The target is a DUF6197 family protein from Methylobacterium, or possibly one domain of it. The site is a patch of helices and neighbouring loops that mixes charged, aromatic and aliphatic side chains.

Target sequence: MSDALEQLRASRSLLADPAAWTRETYARDRYGDPVHSAFDEAACWCAYGALERQGASGSSEASEYLRSAALVLFDSWPACVNDDRGHEAVLHMFDRAIELAESQS

The binder is a 119-residue nanobody, starting from: QVQLQESGGGLVQSGGSLRLSCAASRNINSFDIVGWYRQAPGNQRELVASIARIGLAVYVDSVKGRFTISRDIAENTVYLQMNSLNPEDTAVYYCKGVRDRGRNPTEYWGKGTQVTVSS

Computed backbone of the complex, before any changes:
């Protein structure tokens, strides 16, 4: 199983609860203040923040699958899907990214 | 600033093939995604196929099995091989390169190349 597939699945699982999802920044602590996505204080994440939490940088294979998913589903970009379309669209985007990654394995 | 230039369009009979090229003025692999779009008269521009930096190719359902997107990094060029063409494929085809910078991705568009498929 590729690191990209594992990172996508872990991010999808992390974001399953709407309370673990946020917009406009990569991650927030329990007070709603921006924090680094990998910090123990982080309590919610945007789409890219969740991937970064899993060790997937913006240049990673996982991020490339997510970008392709956003394009195919919404003709958009992951940050725009996250901030403009909301949590359910983000979950859909991750599910499609996982399907794309599975098809390459 | 990166410039994109399409070529290879033209008139072809139904069932025929064409190969479109999208040449980049510098490193094509600096884009997170390179995509082909098309716009028929009276329609909105629509995605046809895309290729990610890692080589992942994605296609819309209407072209799967007929079109193949590929990339030659050494030549700074992305190709669209179009087989089994039909009149519904008639459109101006555009190449787009994108760098994702978070909320404000940067898009670079070519000027388009006409593809006309006759019955």
């Amino acid at each position: 199983m590729s690191d990209a597939l594992e990172q996508l699945r872990a991010s999808r699982s992390l974001l399953a609860d709407p309370a673990a999802w946020t917009r406009e920044t990569y991650a927030r602590d329990r007070y709603g203040d921006p924090v680094h996505s990998a910090f123990d204080e982080a309590a919610c994440w945007c789409a890219y923040g969740a991937l970064e939490r899993q060790g997937a940088s913006g240049s990673s294979e996982a991020s490339e699958y997510l970008r392709s998913a956003a394009l195919v589903l919404f003709d958009s970009w992951p940050a725009c899907v996250n901030d403009d379309r909301g949590h359910e669209a983000v979950l859909h985007m991750f599910d499609r990214a996982i399907e794309l990654a599975e098809s390459q394995s | 600033q990166v410039q994109l230039q399409e070529s290879g369009g033209g008139l072809v009979q139904s069932g025929g093939s064409l190969r479109l090229s999208c040449a980049a003025s510098r490193n094509i692999n600096s884009f997170d995604i390179v995509g082909w779009y098309r716009q028929a008269p009276g329609n909105q521009r629509e995605l046809v196929a895309s290729i990610a930096r890692i080589g992942l190719a994605v296609y819309v359902d209407s072209v799967k099995g007929r079109f193949t997107i590929s990339r030659d990094i050494a030549e700074n060029t992305v190709y669209l091989q179009m087989n089994s063409l039909n009149p519904e494929d008639t459109a101006v085809y555009y190449c787009k390169g994108v760098r994702d910078r978070g909320r404000n991705p940067t898009e670079y568009w070519g000027k388009g190349t006409q593809v006309t498929v006759s019955s």

Both chains are numbered sequentially, without an antibody numbering scheme. All structures and binding outcomes here are computed predictions, and none has been measured. Each mutant is compared with the parent sequence, meaning the best design so far, and mutations are always in the binder.

Problem: The starting nanobody has no reliable pose, so its CDR1 residue Asp32 has no known partners. What does Asp32→Asn do?

Solution: It is predicted to be helpful, and it joins the parent sequence. Asn32 hydrogen-bonds to target Glu64 and rests against target Arg67. An amide can donate a hydrogen bond to glutamate, whereas an aspartate would probably be repelled.

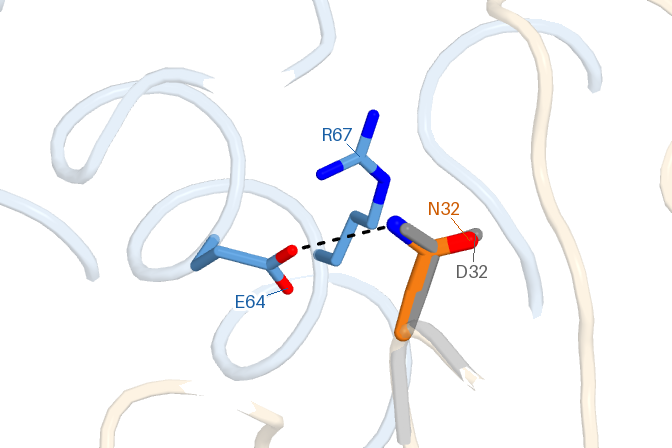
Asp32→Asn beside target Glu64 and Arg67, with the old side chain gray, the new one orange and target residues blue. The close-ups each come from a single predicted structure, whose polar contacts are dashed; the discussion ignores those that don't recur across predictions.

Problem: In CDR3, Arg103 hydrogen-bonds to the backbone of target Glu24. How does Arg103→Pro fare?

Solution: The result is a large predicted loss, with no dependable pose. Proline cannot donate that bond, and its ring may also distort the loop.

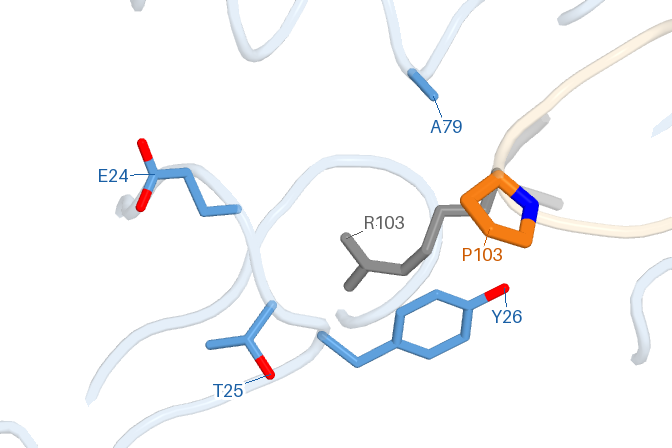
Arg103→Pro with target Glu24, Thr25, Tyr26 and Ala79.

Problem: Ile54 in CDR2 lies against target Glu61, Glu64 and Tyr65. What follows from Ile54→Pro?

Solution: Predicted affinity decreases sharply, and the binder's placement becomes uncertain. Proline probably covers less of this helical surface, while also constraining the backbone.

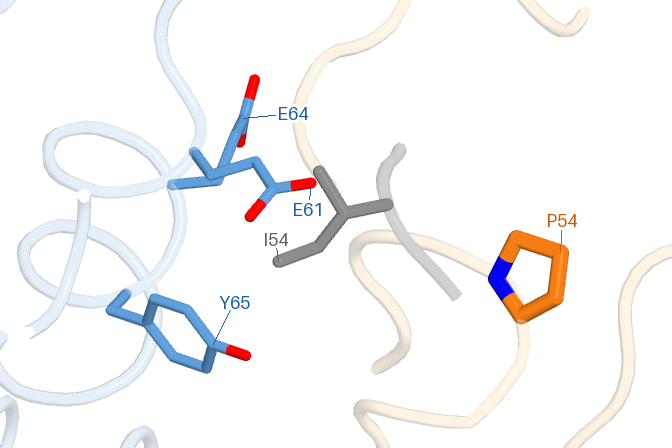
Ile54→Pro laid onto the parent's pose, near target Glu61, Glu64 and Tyr65.

Problem: Asp100 in CDR3 hydrogen-bonds to target Tyr48 and holds target Arg67 through packing, a salt bridge and a backbone hydrogen bond. What about Asp100→Ala?

Solution: It is predicted to be harmless, though no improvement, so Asp100 stays. Ala100 touches target Trp77 instead, while binder Arg103 gains contact with target Ala79 and a salt bridge to target Asp83. These may offset the lost bonds.

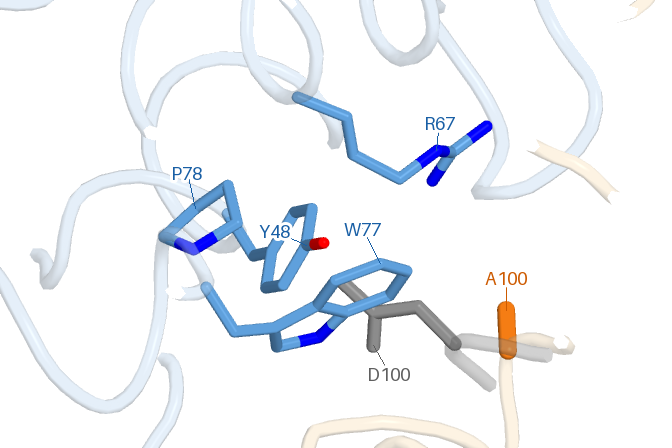
Asp100→Ala among target Tyr48, Arg67, Trp77 and Pro78.

Problem: In CDR2, Ser50 grazes target Leu71 and Tyr59 grazes target Val72. What is the effect of Ser50→Tyr/Tyr59→Phe?

Solution: The pair is predicted to be very harmful, leaving no trustworthy pose. A tyrosine at 50 may be too bulky, but its effect cannot be separated from removing the hydroxyl at 59.

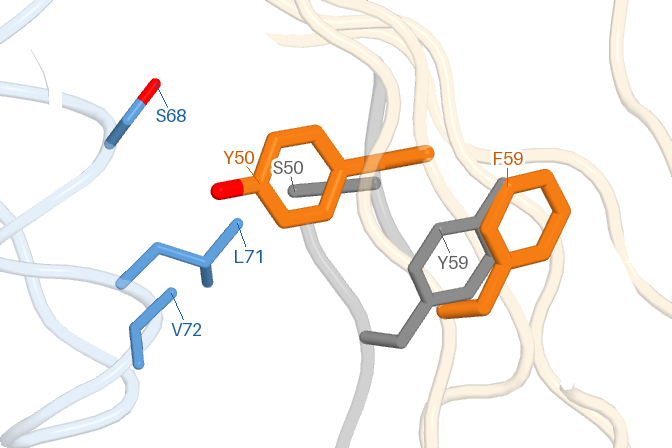
Ser50→Tyr/Tyr59→Phe near target Ser68, Leu71 and Val72.

Problem: Binder Asn32 bonds to target Glu64 and leans on target Arg67. What happens with Asn32→Arg?

Solution: Predicted affinity falls steeply, and no clear pose emerges. Arginine could in principle pair with Glu64, but it is probably too long here and brings positive charge close to Arg67.

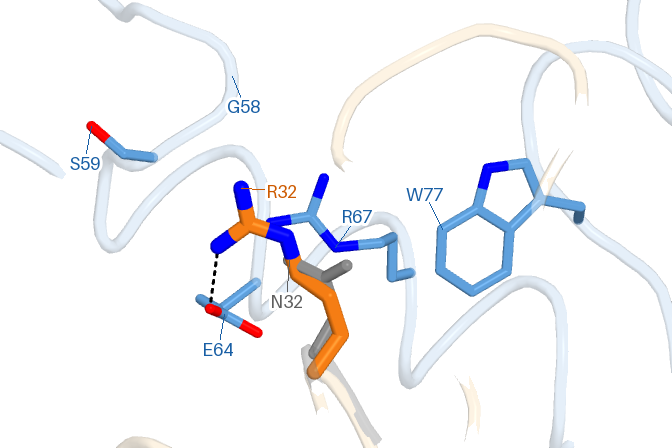
Asn32→Arg with target Gly58, Ser59, Glu64, Arg67 and Trp77.

Problem: Binder Ile54 still covers target Glu61, Glu64 and Tyr65. How does Ile54→Ala compare?

Solution: This is a predicted loss, again without a reliable pose. Alanine lacks proline's backbone restrictions, so the two mutants together suggest that isoleucine's nonpolar bulk matters.

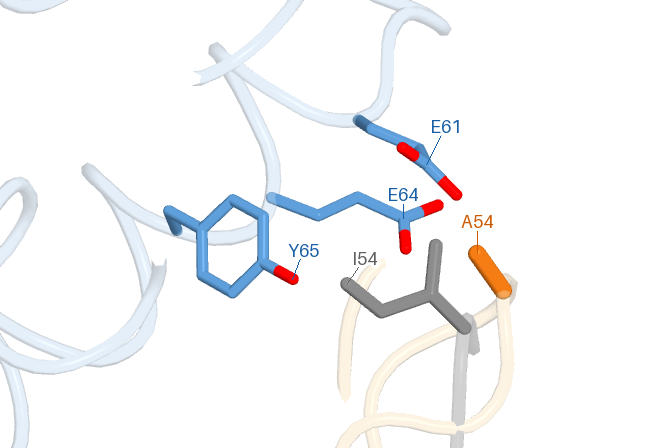
Ile54→Ala beside target Glu61, Glu64 and Tyr65.

Problem: Ile33 in CDR1 contacts target Arg67, Leu71 and Trp77. What does Ile33→Asn bring?

Solution: It brings a predicted gain and is carried forward. Asn33 still touches Leu71 and Trp77 but leaves Arg67, and binder Asn32 loses its bond to target Glu64. The contacts do not explain the improvement.

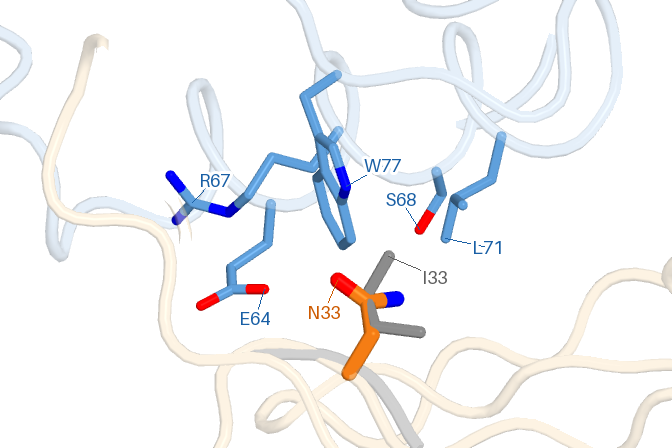
Ile33→Asn among target Glu64, Arg67, Ser68, Leu71 and Trp77.

Problem: Binder Asn32 now just rests against target Arg67. What comes of Asn32→Tyr?

Solution: Predicted affinity decreases greatly. Tyr32 keeps that contact, but CDR3 rearranges: Asp100 loses its bond to target Tyr48 and its packing on Arg67, and Arg103 loses its bond to target Glu24. Binder Arg101 and Arg103 reach target Gly58 and Asp84 respectively, apparently without compensating. As with arginine, a large side chain at 32 seems to crowd the interface.

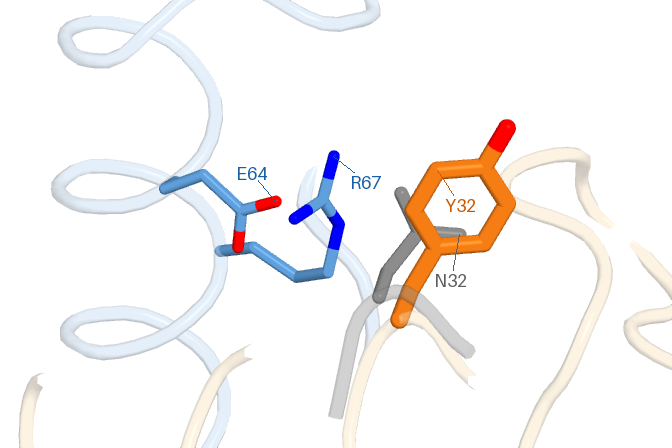
Asn32→Tyr beside target Glu64 and Arg67.

Problem: Arg53 in CDR2 forms a salt bridge with target Glu64 but lies near the like-charged target Arg67. Val98 in CDR3 touches target Trp77. What does Arg53→Pro/Val98→Thr do?

Solution: The pair is predicted to be neutral and is not kept. Pro53 sits against Glu64, the backbone of binder Ile54 gains a hydrogen bond to that glutamate, and Thr98 stays on Trp77. Binder Arg103 trades its bond to target Glu24 for contact with target Asp83. The new contacts and reduced repulsion may balance the lost salt bridge, though neither mutation is tested alone.

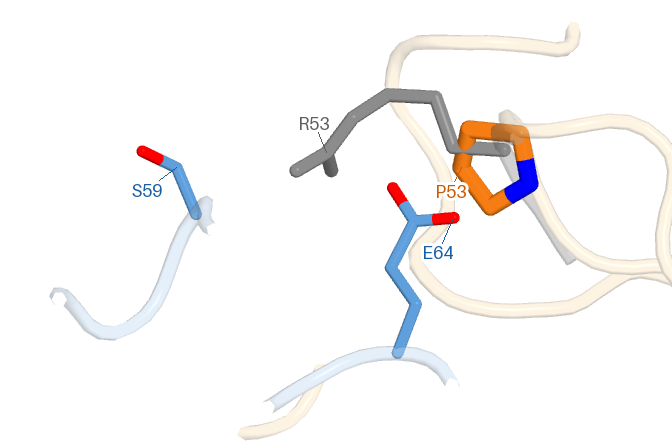
The Arg53→Pro mutation with target Ser59 and Glu64.

Problem: Pro105 in CDR3 lies against target Trp77. How does Pro105→Ile fare?

Solution: Predicted affinity increases, making this the parent sequence. Ile105 also lies on Trp77, binder Asn32 regains its bond to target Glu64, and binder Arg103 now touches target Tyr26. A branched nonpolar side chain suits tryptophan's ring, and removing proline may let the loop settle better.

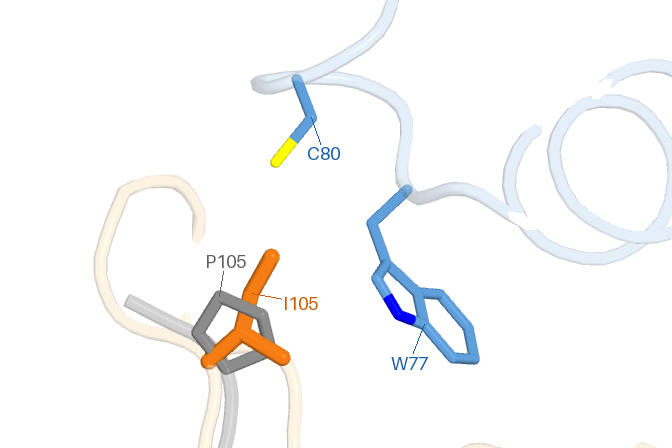
Pro105→Ile near target Trp77 and Cys80.

Problem: Binder Asp100 touches target Tyr48 and Arg67, with a hydrogen bond to the first and a salt bridge to the second. What follows from Asp100→Ser?

Solution: It is predicted to be very harmful. Ser100 finds no lasting partner and binder Asn32 loses its bond to target Glu64, although binder Arg103 gains contact with target Ala79. Alanine was tolerated in an earlier parent, perhaps because it found Trp77 while Arg103 gained a salt bridge. Serine gets neither benefit.

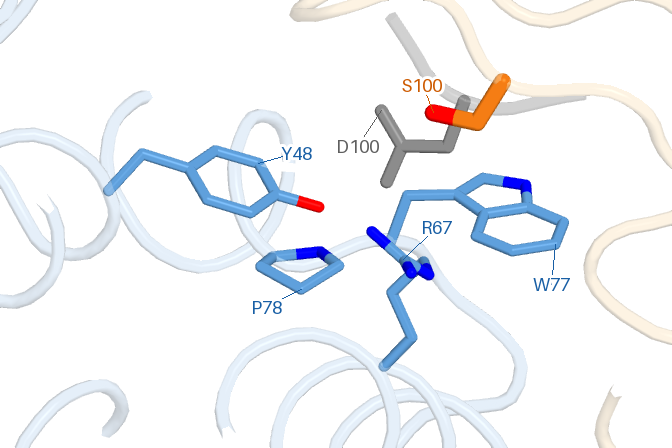
Asp100→Ser among target Tyr48, Arg67, Trp77 and Pro78.

Problem: Binder Arg53 both touches and forms a salt bridge with target Glu64, still close to target Arg67. What about Arg53→Asn?

Solution: The mutant shows a predicted loss. Asn53 only brushes Glu64, and binder Asn32 loses its bond to it. Since the mutant containing Pro53 stayed against Glu64 and held level, close contact may matter more here than charge itself.

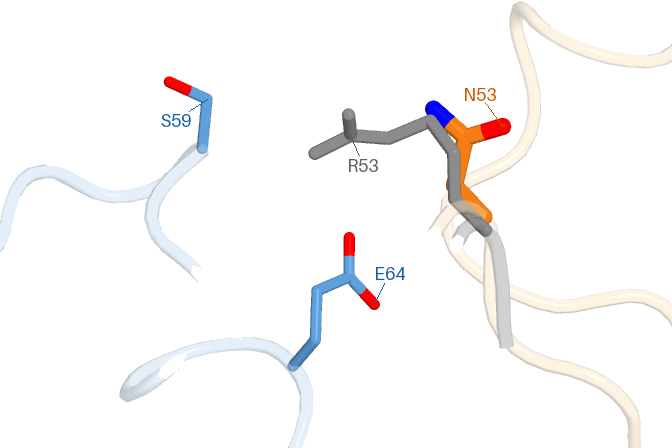
Arg53→Asn with target Ser59 and Glu64.

Problem: Ala52 in CDR2 makes light contact with target Glu64 and Ser68. What is the effect of Ala52→Arg?

Solution: A large predicted loss follows, and the binder can no longer be placed with confidence. There is probably no room for arginine so close to the target helix, even with a glutamate nearby.

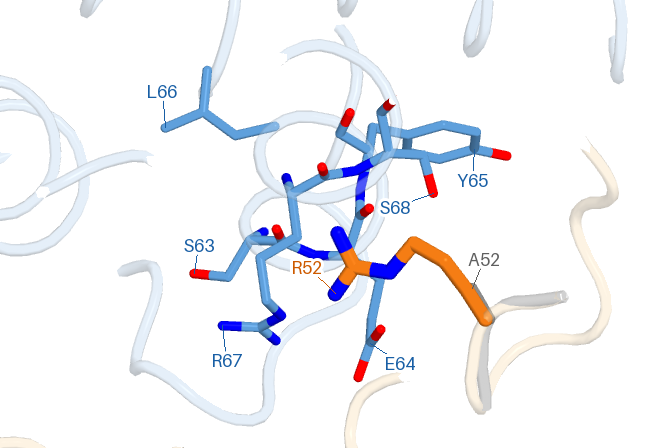
Ala52→Arg laid onto the parent's pose, beside target Ser63 through Ser68.

Problem: Lys96, at the base of CDR3, just reaches target Trp77. What happens with Lys96→Gly?

Solution: Predicted affinity is essentially unchanged, and Lys96 stays. Gly96 has no consistent target contact. Binder Val58 gains contact with target Ser68, while framework Tyr37 loses its hydrogen bond to target Asp75. The lysine seems to contribute little directly.

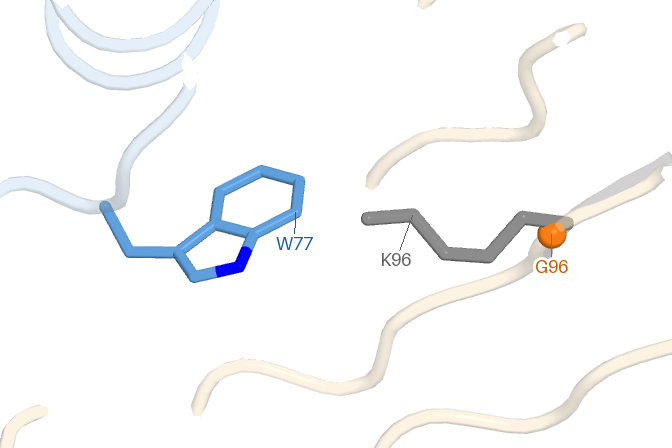
Lys96→Gly near target Trp77.

Problem: Binder Ser50 skims target Leu71, and binder Asp100 engages target Tyr48 and Arg67. How does Ser50→Gly/Asp100→Ser fare?

Solution: Predicted affinity drops heavily. Gly50 still skims Leu71, but Ser100 again lacks a stable partner. Binder Asn32 lets go of target Glu64 and Arg67, and binder Arg103 no longer rests on target Glu24. Asp100→Ser alone gives a large predicted loss, so it is the likely cause.

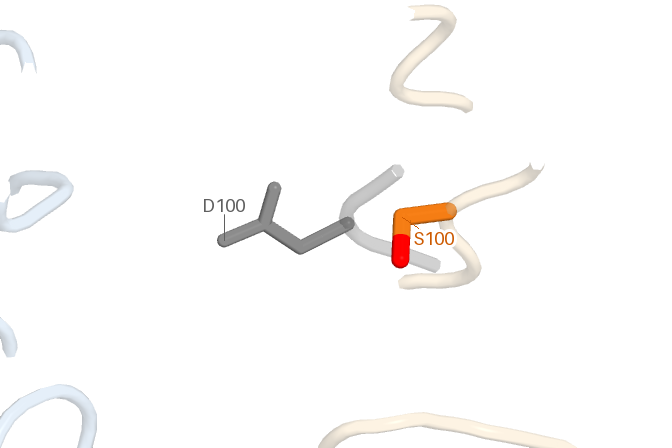
The Asp100→Ser mutation, with the parent laid onto the mutant's pose and no target residue close enough to draw.

Problem: Binder Ser50 skims target Leu71. Binder Arg103 touches target Glu24 and Tyr26, bonds to the Glu24 backbone and forms a salt bridge with target Asp83. What does Ser50→Gly/Arg103→Tyr do?

Solution: The pair gives a large predicted gain and is kept. Gly50 remains in light contact with Leu71. Tyr103 nestles against target Glu24, Thr25, Tyr26, Ala79 and Asp83, and hydrogen-bonds to Asp83. A broad ring with a polar tip plausibly suits this pocket, though neither mutation is tested alone, so the credit cannot be divided.

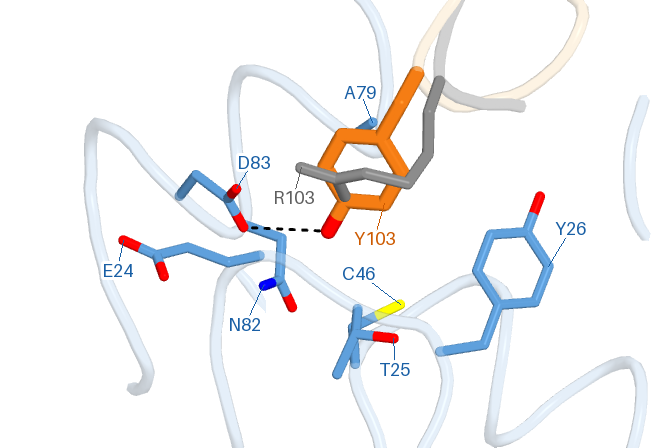
The Arg103→Tyr mutation among target Glu24, Thr25, Tyr26, Cys46, Ala79, Asn82 and Asp83.

The best design carries Asp32→Asn/Ile33→Asn/Ser50→Gly/Arg103→Tyr/Pro105→Ile. It has a confidently modelled interface and a large predicted gain over the start.

Its sequence is: QVQLQESGGGLVQSGGSLRLSCAASRNINSFNNVGWYRQAPGNQRELVAGIARIGLAVYVDSVKGRFTISRDIAENTVYLQMNSLNPEDTAVYYCKGVRDRGYNITEYWGKGTQVTVSS

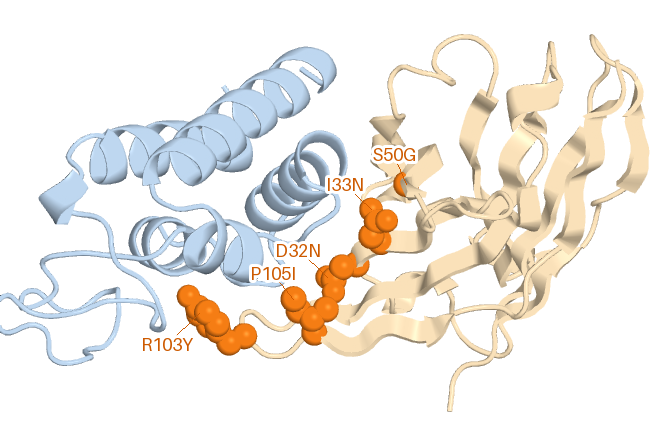
The final complex, with the target pale blue, the binder pale orange and side chains that differ from the start as orange spheres.

What does this target want from a binder? Around target Glu64 and Arg67, the predictions favor a compact, neutral hydrogen-bond donor at binder position 32 and a residue at 53 that stays in close contact with Glu64. They also favor aspartate at 100, pairing with target Arg67 and Tyr48, although alanine is tolerated in one parent.

The favored nonpolar contacts are binder Ile54 against target Glu61, Glu64 and Tyr65, and binder Val98 and Ile105 against target Trp77. Asparagine is preferred to isoleucine at 33, beside that same tryptophan, for unclear reasons. Tyrosine at 103, tested together with glycine at 50, fills the space between the target's Glu24–Tyr26 loop and Asp83. Binder Leu47, Leu56 and Val58 add hydrophobic contacts and Tyr37 bonds to target Asp75, though none of these is varied.

The predictions disfavor large side chains at binder positions 32 and 52 and possibly 50, as well as proline at 54 or 103, alanine at 54, asparagine at 53 and serine at 100. A nearby opposite charge is not reason enough to add an arginine, because the side chain also has to fit.